# A minibinder for an alkyl sulfatase C-terminal domain

The target is an alkyl sulfatase C-terminal domain-containing protein from Actinomycetes.

Target sequence: MPADLLFDFAAVHINGKAAEGVDLRINLNFVAPGSQSGEPWHMWVRHGVLNARPGQADDAQLTVTGPKAALVALLLDPGHAAETIAKHSLPTDGDVSVLEILAGVTDTFDPQFNIVIP

Starting binder: SEELYKEAMDIFERAREVLRRKREIFAEEEEEDEETEKSKEEYFELQKYYAELFARYYFRKYGISEEQLREAIKRMEEILEAL

Predicted starting complex, target first:
């Protein structure tokens, strides 16, 4: 999954009402196994929505680096972020508690959910 | 049908660009007037359709009937015109 598609998916699962007062910024550096080069991204949640751009932000509260599969799991299941970080020994720098905040404003998608047509 | 799939991919691309643009605007706005609040309501409705169809096409969770897909595309087009 390309990183831009991943962030689009994360963004459309933000609960706007829950996220109204949240202001967080996280760097995510996607690296291939055995590679030293990475694909840097930053994301931020502000005013109820999530945005992401390539590159690192200097004012990020947390930076996480790791394989794409691990960072995908981190973003798609932030309620288990600590387990994901520990399982993959992901390098982190900063305040990991922002991932708990992210988990609190991310709706889980229900596999039984159907489109409701008004 | 192949024509319906092309329509679905077209609406996904258009919705993605509109959703991204609106998120950038909303993140930077300090006050919400009536127009912004209405725009956010339409944004979150579009977000709901986009998220459901994204999950069905990318994660292969469930099939979607051609009828459901046509209804979703029609509604998404209506929302996009309002935005």
């Amino acid at each position: 999954m390309p990183a831009d598609l991943l962030f689009d998916f994360a963004a459309v699962h933000i609960n706007g009402k829950a996220a109204e007062g949240v202001d967080l910024r996280i760097n995510l550096n996607f690296v291939a196994p055995g590679s030293q080069s990475g694909e840097p991204w930053h994301m931020w949640v502000r005013h109820g929505v999530l945005n992401a751009r390539p590159g690192q932000a200097d004012d990020a509260q947390l930076t996480v680096t790791g394989p794409k599969a691990a960072l995908v799991a981190l973003l798609l299941d932030p309620g288990h972020a600590a387990e994901t970080i520990a399982k993959h020994s992901l390098p982190t720098d900063g305040d990991v508690s922002v991932l708990e905040i992210l988990a609190g404003v991310t709706d889980t998608f229900d596999p039984q959910f159907n489109i409701v047509i008004p | 049908s192949e024509e319906l799939y092309k329509e679905a991919m077209d609406i996904f691309e258009r919705a993605r660009e509109v959703l991204r643009r609106k998120r950038e605007i909303f993140a930077e706005e300090e006050e919400e007037d009536e127009e912004t609040e209405k725009s956010k309501e339409e944004y979150f409705e579009l977000q709901k359709y986009y998220a459901e169809l994204f999950a069905r096409y990318y994660f292969r969770k469930y099939g979607i009937s051609e009828e459901q897909l046509r209804e979703a595309i029609k509604r998404m087009e209506e929302i996009l015109e309002a935005l």

All structures and outcomes here are computed predictions, and none has been confirmed by experiment.

## The helices facing the target's Asp8, Phe9 and Val49

The first variant gives the binder tyrosine in place of Leu19, which grazes the target's Val12, and phenylalanine in place of Tyr43, which rests on the target's Val49. So edited, it is predicted to bind less strongly. Phe43 keeps its contact, while Tyr19 finds no stable partner. The contacts do not explain the loss.

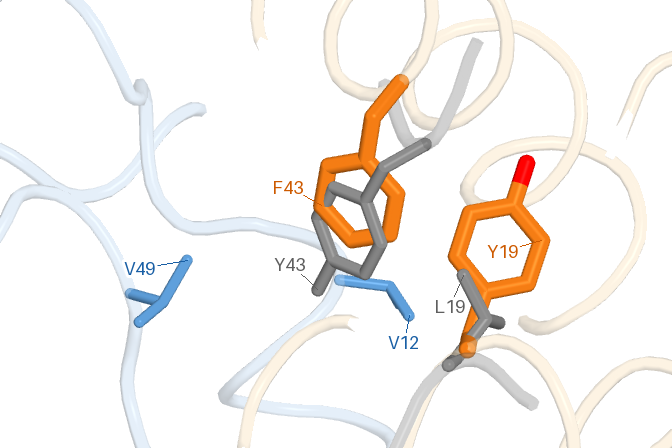
Tyrosine in place of Leu19 and phenylalanine in place of Tyr43, with old side chains gray, new ones orange and the target's Val12 and Val49 blue. Each close-up shows one of several predicted models, with close polar atoms joined by dashes; the discussion ignores those that don't recur across predictions.

Next comes asparagine in place of both Arg16 and Arg23, on the first helix. Arg16 lies against the target's Leu5 and Asp8. Arg23 forms a salt bridge with the target's Asp8, touches its Ala11 and Val49, and hydrogen-bonds to its Leu50 and Asn51. The pair greatly impairs predicted binding. No reliable pose emerges, plausibly because short, neutral side chains cannot replace the arginines' reach and charge.

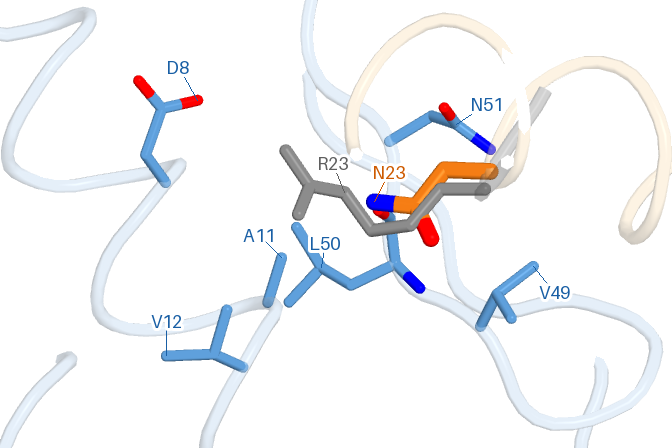
Asparagine in place of Arg23, with the target's Asp8, Val49, Leu50 and Asn51.

Another variant has isoleucine in place of Ala27, whose backbone hydrogen-bonds to the target's Arg46 and His47, and tryptophan in place of Tyr62, a loop residue hydrogen-bonded to the target's Pro111 backbone. Relative to the working design, still the starting sequence, it is expected to bind worse. Ile27 gains packing around the target's Trp44 and Val49, but its bond to His47 goes and Trp62 loses contact. Either larger side chain might disturb the fit.

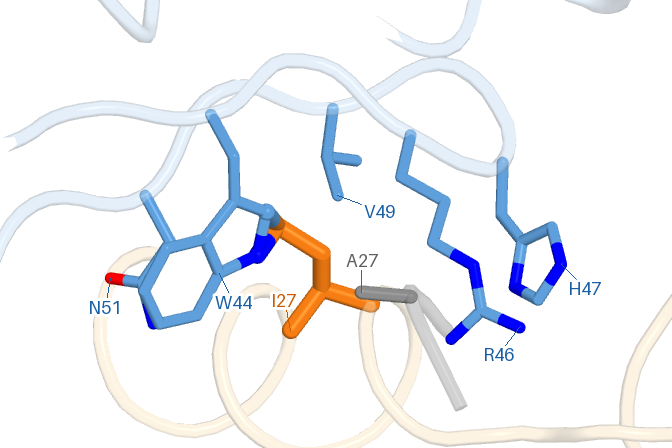
Isoleucine in place of Ala27, with the target's Trp44, Arg46, His47 and Val49.

On the second helix, methionine goes in place of Phe54, which sits against the target's Leu5 and Phe9. The binder is predicted to bind about as strongly, and the substitution is not kept. Met54 retains only the Phe9 contact, suggesting that a flexible hydrophobic chain suffices here.

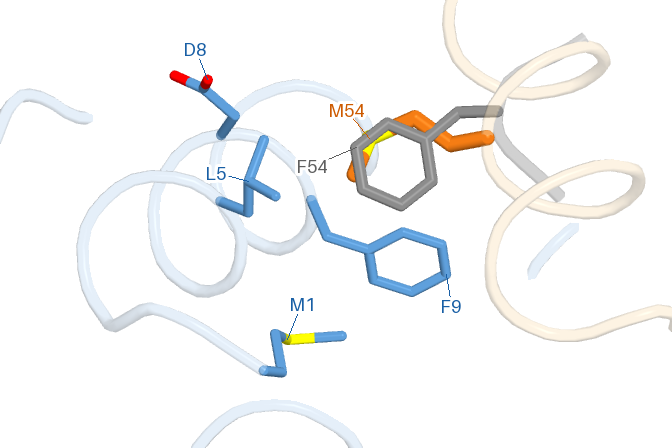
Methionine in place of Phe54, with the target's Leu5 and Phe9.

Threonine in place of Ala27, with its backbone bonds to the target's Arg46 and His47, accompanies methionine in place of Tyr49, which touches the target's Ile115. Together they impair modelled binding. Thr27 reaches the target's Trp44 and hydrogen-bonds to its Asn51, but binder residues 26 and 27 lose their bonds to the target's His47, and Met49 disengages. Those losses may outweigh the gains.

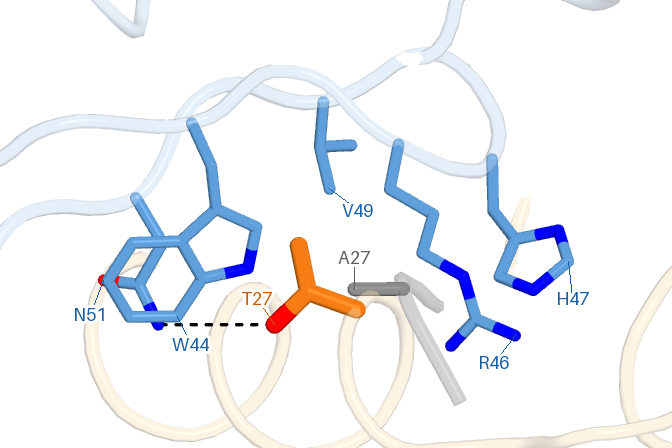
Threonine in place of Ala27, with the target's Trp44, His47 and Asn51.

## Around the target's Val12 and Pro111

Serine goes in place of Gln47, a second-helix residue that touches the target's Val12 and hydrogen-bonds to its backbone at Val12 and Ile14. This variant is expected to bind better and becomes the working design. Ser47 keeps only the packing, while the binder's Arg16 gains a salt bridge to the target's Asp4. A smaller residue may let the helices settle more comfortably, even at the cost of hydrogen bonds.

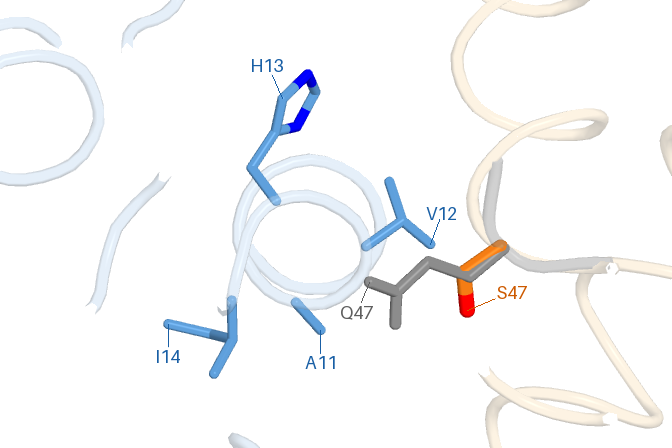
Serine in place of Gln47, with the target's Val12 and Ile14.

The next variant has proline in place of Ala27, whose backbone binds the target's Arg46 and His47, and isoleucine in place of Tyr62, which leans on the target's Pro111. It is predicted to bind far less strongly. Its placement is uncertain. Proline lacks an amide hydrogen and could distort the end of the first helix, though its effect is not isolated.

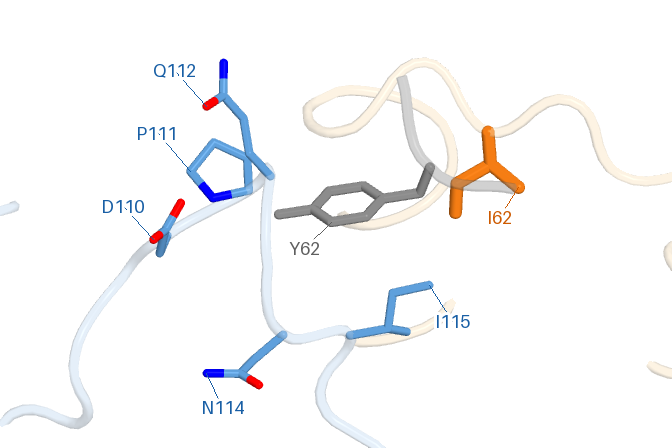
Isoleucine in place of Tyr62 near the target's Pro111, with the variant laid onto the earlier design's pose.

Valine in place of Leu19 and leucine in place of Tyr50 alter two neighbours of the target's Val12, the first brushing it and the second packed against it. They impair predicted binding. Leu50 still reaches that valine, but Val19 makes no lasting contact. The smaller side chains may fill the space less well.

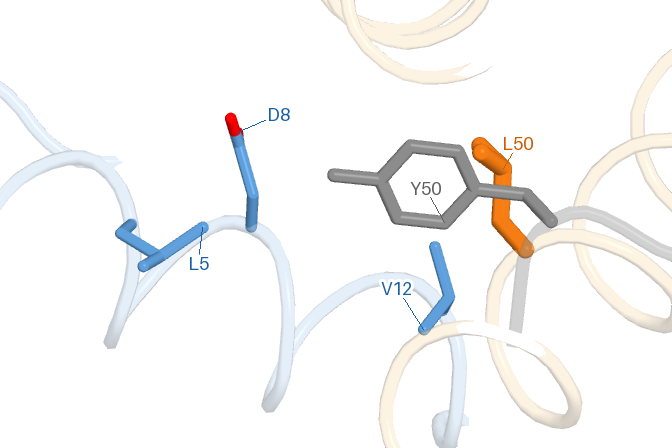
Leucine in place of Tyr50, with the target's Leu5, Asp8 and Val12.

Phenylalanine in place of Ser47, against the target's Val12, comes with valine in place of Lys48, which now has no regular target partner. Relative to the working design, this is expected to bind far worse. No dependable complex is found. The ring may be too bulky, and valine is also a poor helix former.

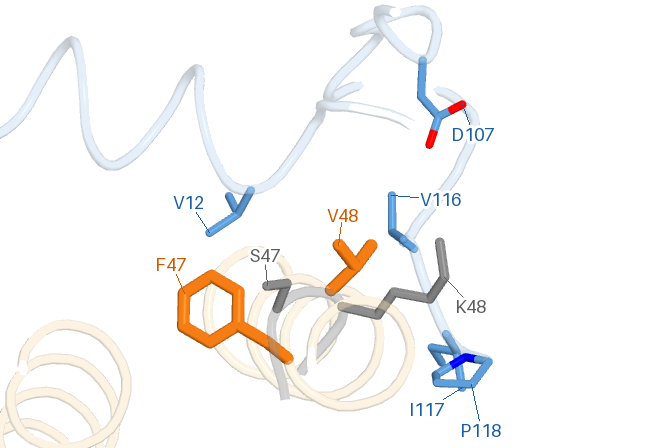
Phenylalanine in place of Ser47 and valine in place of Lys48, laid onto the earlier design's pose, with the target's Val12 and Asp107.

With tyrosine in place of Phe59, which only skims the target's Phe9, the binder is predicted to bind about as strongly. Tyr59 meets the target's Met1, and the binder's Arg56 gains a hydrogen bond to the target's Phe113 backbone. The hydroxyl seems tolerated without being useful, and Phe59 stays.

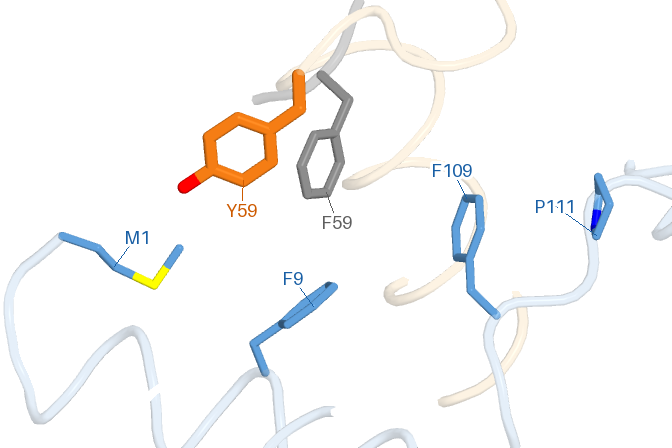
Tyrosine in place of Phe59, with the target's Met1 and Phe9.

## The target's His47 loop

Isoleucine goes in place of Glu29, a loop residue whose backbone hydrogen-bonds to the target's His47, and tyrosine in place of Phe44, which covers the target's Gly16. The pair improves predicted binding, and both are carried forward. Ile29 keeps the backbone bond. Tyr44 keeps its packing and adds a hydrogen bond to the target's Gly48 backbone, a plausible source of the gain, although Ile29 may contribute.

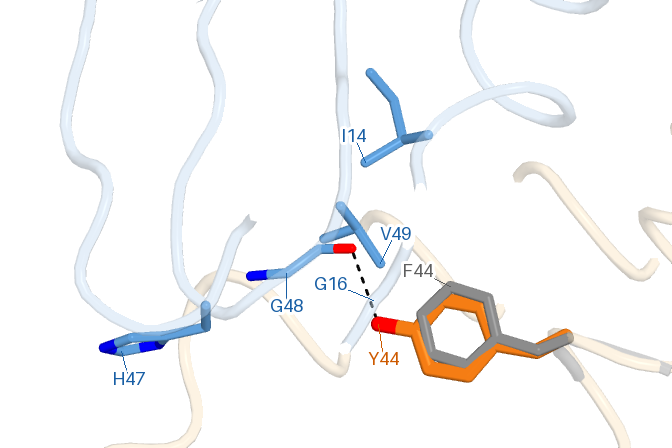
Tyrosine in place of Phe44, with the target's Gly16 and Gly48.

Aspartate in place of Glu30, salt-bridged to the target's Arg46, is paired with isoleucine in place of Glu52, now without a steady contact. This is expected to bind better, and both enter the working design. Asp30 keeps the bridge and adds a hydrogen bond to the target's His47, while Ile52 stays unengaged. The binder's Arg16 loses its bridges to the target's Asp4 and Asp8 as the binder's Arg20 gains contacts with both. The shorter acid may suit the loop, but the credit cannot be divided.

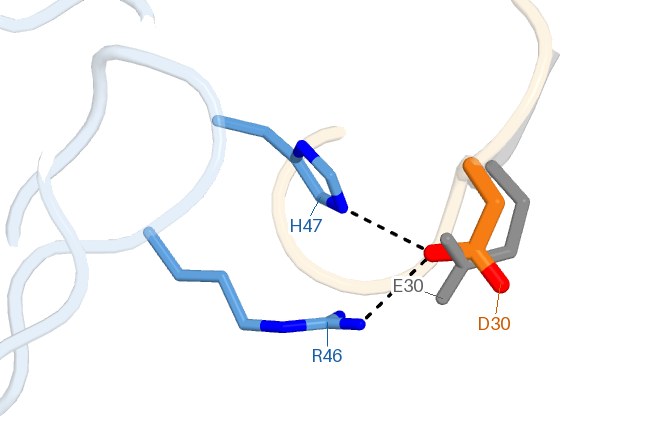
Aspartate in place of Glu30, with the target's Arg46 and His47.

Next are glutamine in place of Glu32, which brushes the target's His47, and arginine in place of Lys38, which has no stable target contact. The edited binder is predicted to bind less strongly. Neither residue gains a partner. Elsewhere, the binder's Glu28 loses a bridge to the target's Arg46, and its Arg16 replaces Arg20 at the target's Asp4. The cause is unclear and may be indirect.

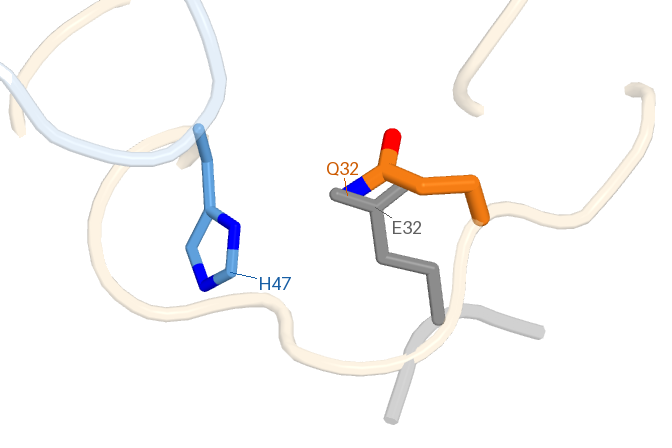
Glutamine in place of Glu32, with the target's His47.

Serine in place of Tyr44, which spans the target's Gly16 and Gly48, greatly impairs modelled binding. Ser44 holds neither contact. Glycines leave the backbone exposed, and it seems to take a large ring to reach and cover that surface.

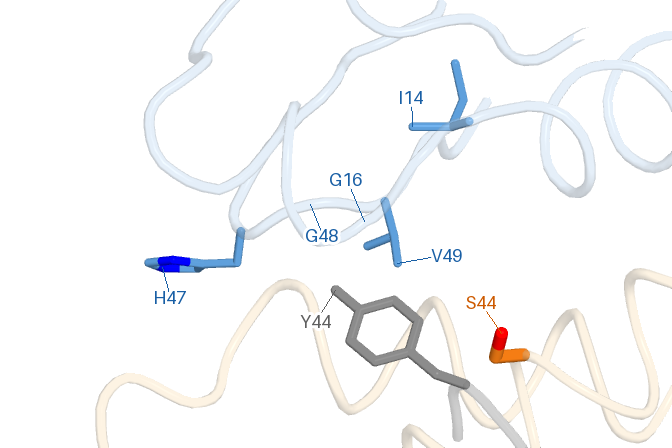
Serine in place of Tyr44, with the target's Gly16 and Gly48.

## The target's helix from Asp8 to His13

Glutamate goes in place of Ile11, which has no settled target contact, and arginine in place of Ala51, which lightly touches the target's Phe9, Val12 and His13. This variant is expected to bind far worse than the working design. Yet Arg51 packs against the target's Val12 and His13, bonds to its backbone and forms a salt bridge with its Asp107. Crowding could offset these gains, or Glu11 could weaken the binder's own fold.

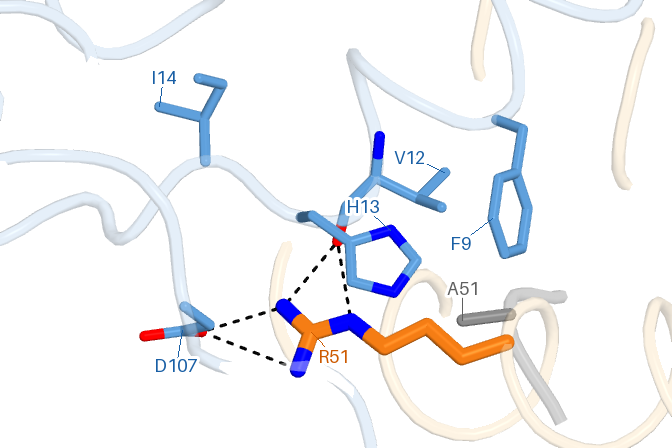
Arginine in place of Ala51, with the target's Val12, His13 and Asp107.

Arginine in place of Glu37, which lacks a consistent target partner, accompanies isoleucine in place of Ala55, which grazes the target's Phe9 and Phe113. The binder is then predicted to bind less strongly. Arg37 stays unengaged, while Ile55 presses on the target's Phe9 and Phe109. The added bulk may be unwelcome, or the charge reversal may matter.

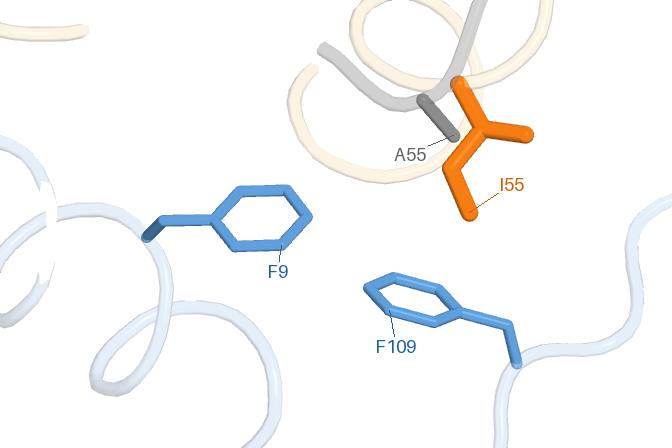
Isoleucine in place of Ala55, with the target's Phe9 and Phe109 and the old binder laid onto the new pose.

Introduced alone, isoleucine in place of Ala55, beside the same target rings, impairs predicted binding. Ile55 contacts the target's Phe9, and in both variants the binder's Arg20 loses its bridge to the target's Asp4. This substitution is therefore enough to cause a loss, perhaps because the branched side chain nudges the binder out of position.

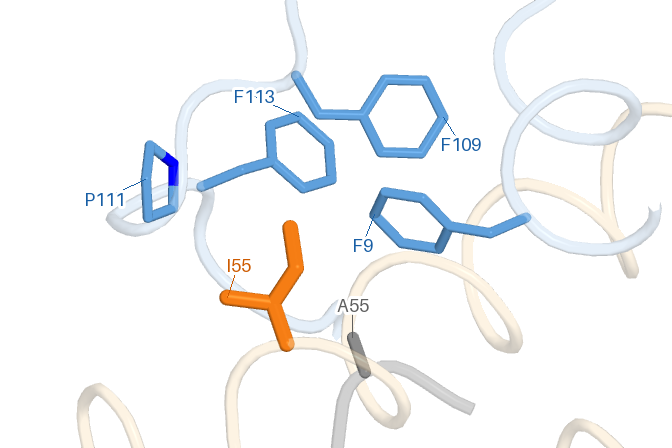
Isoleucine in place of Ala55, with the target's Phe9, Phe109 and Phe113.

Leucine goes in place of both Arg23, which links the target's Asp8 to its Val49–Asn51 strand, and Ser47, which rests on the target's Val12. Relative to the working design, this is expected to bind far worse. There is no trustworthy pose to inspect. Leucine cannot supply the arginine's charge and may crowd position 47, so either could be responsible.

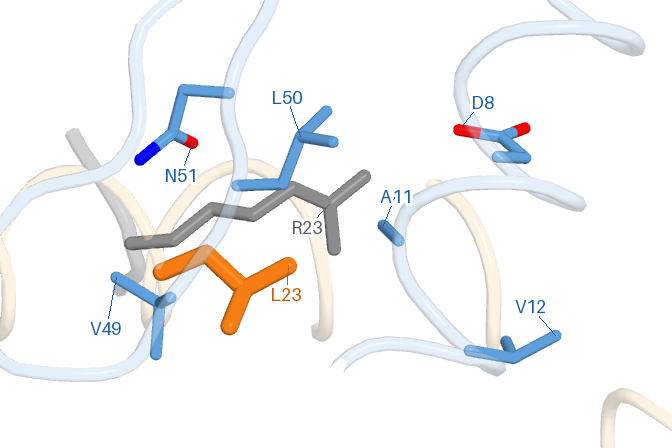
Leucine in place of Arg23, with the target's Asp8, Val49, Leu50 and Asn51.

## The interface as a whole

The best design carries Ile29, Asp30, Tyr44, Ser47 and Ile52. It is predicted to bind far better than the start, with a confidently modelled interface.

Final binder: SEELYKEAMDIFERAREVLRRKREIFAEIDEEDEETEKSKEEYYELSKYYAILFARYYFRKYGISEEQLREAIKRMEEILEAL

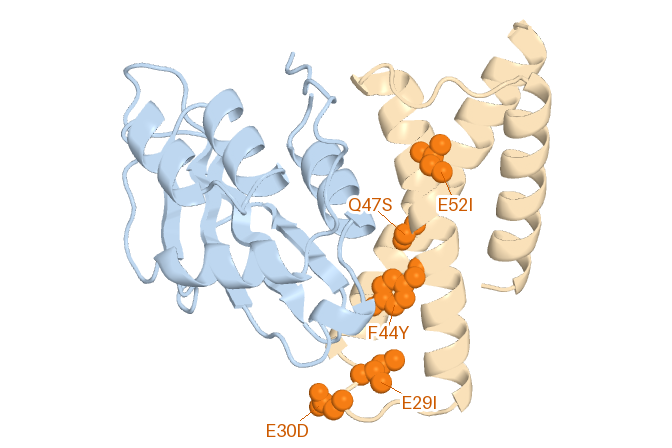
The final complex, with the target pale blue, the binder pale orange and side chains that differ from the start as orange spheres.

The predictions favor long, positive side chains facing the target's Asp4 and Asp8, supplied by the binder's Arg16, Arg20 and Arg23. At the target's Arg46 and His47, they favor acids at binder positions 28 and 30, with backbone hydrogen bonds from positions 27 and 29. Position 44 wants an aromatic ring over the target's Gly16, and tyrosine also reaches its Gly48. The binder's Tyr43, Tyr50, Phe54, Tyr58 and Phe59 provide hydrophobic packing, with methionine tolerated at 54 and tyrosine at 59.

Small residues are favored at binder positions 47 and 55, and possibly at 27 and 51, where the evidence comes only from paired substitutions. The predictions argue against adding bulk at these sites, even when it adds contacts, and against removing Arg23 or the ring at position 44.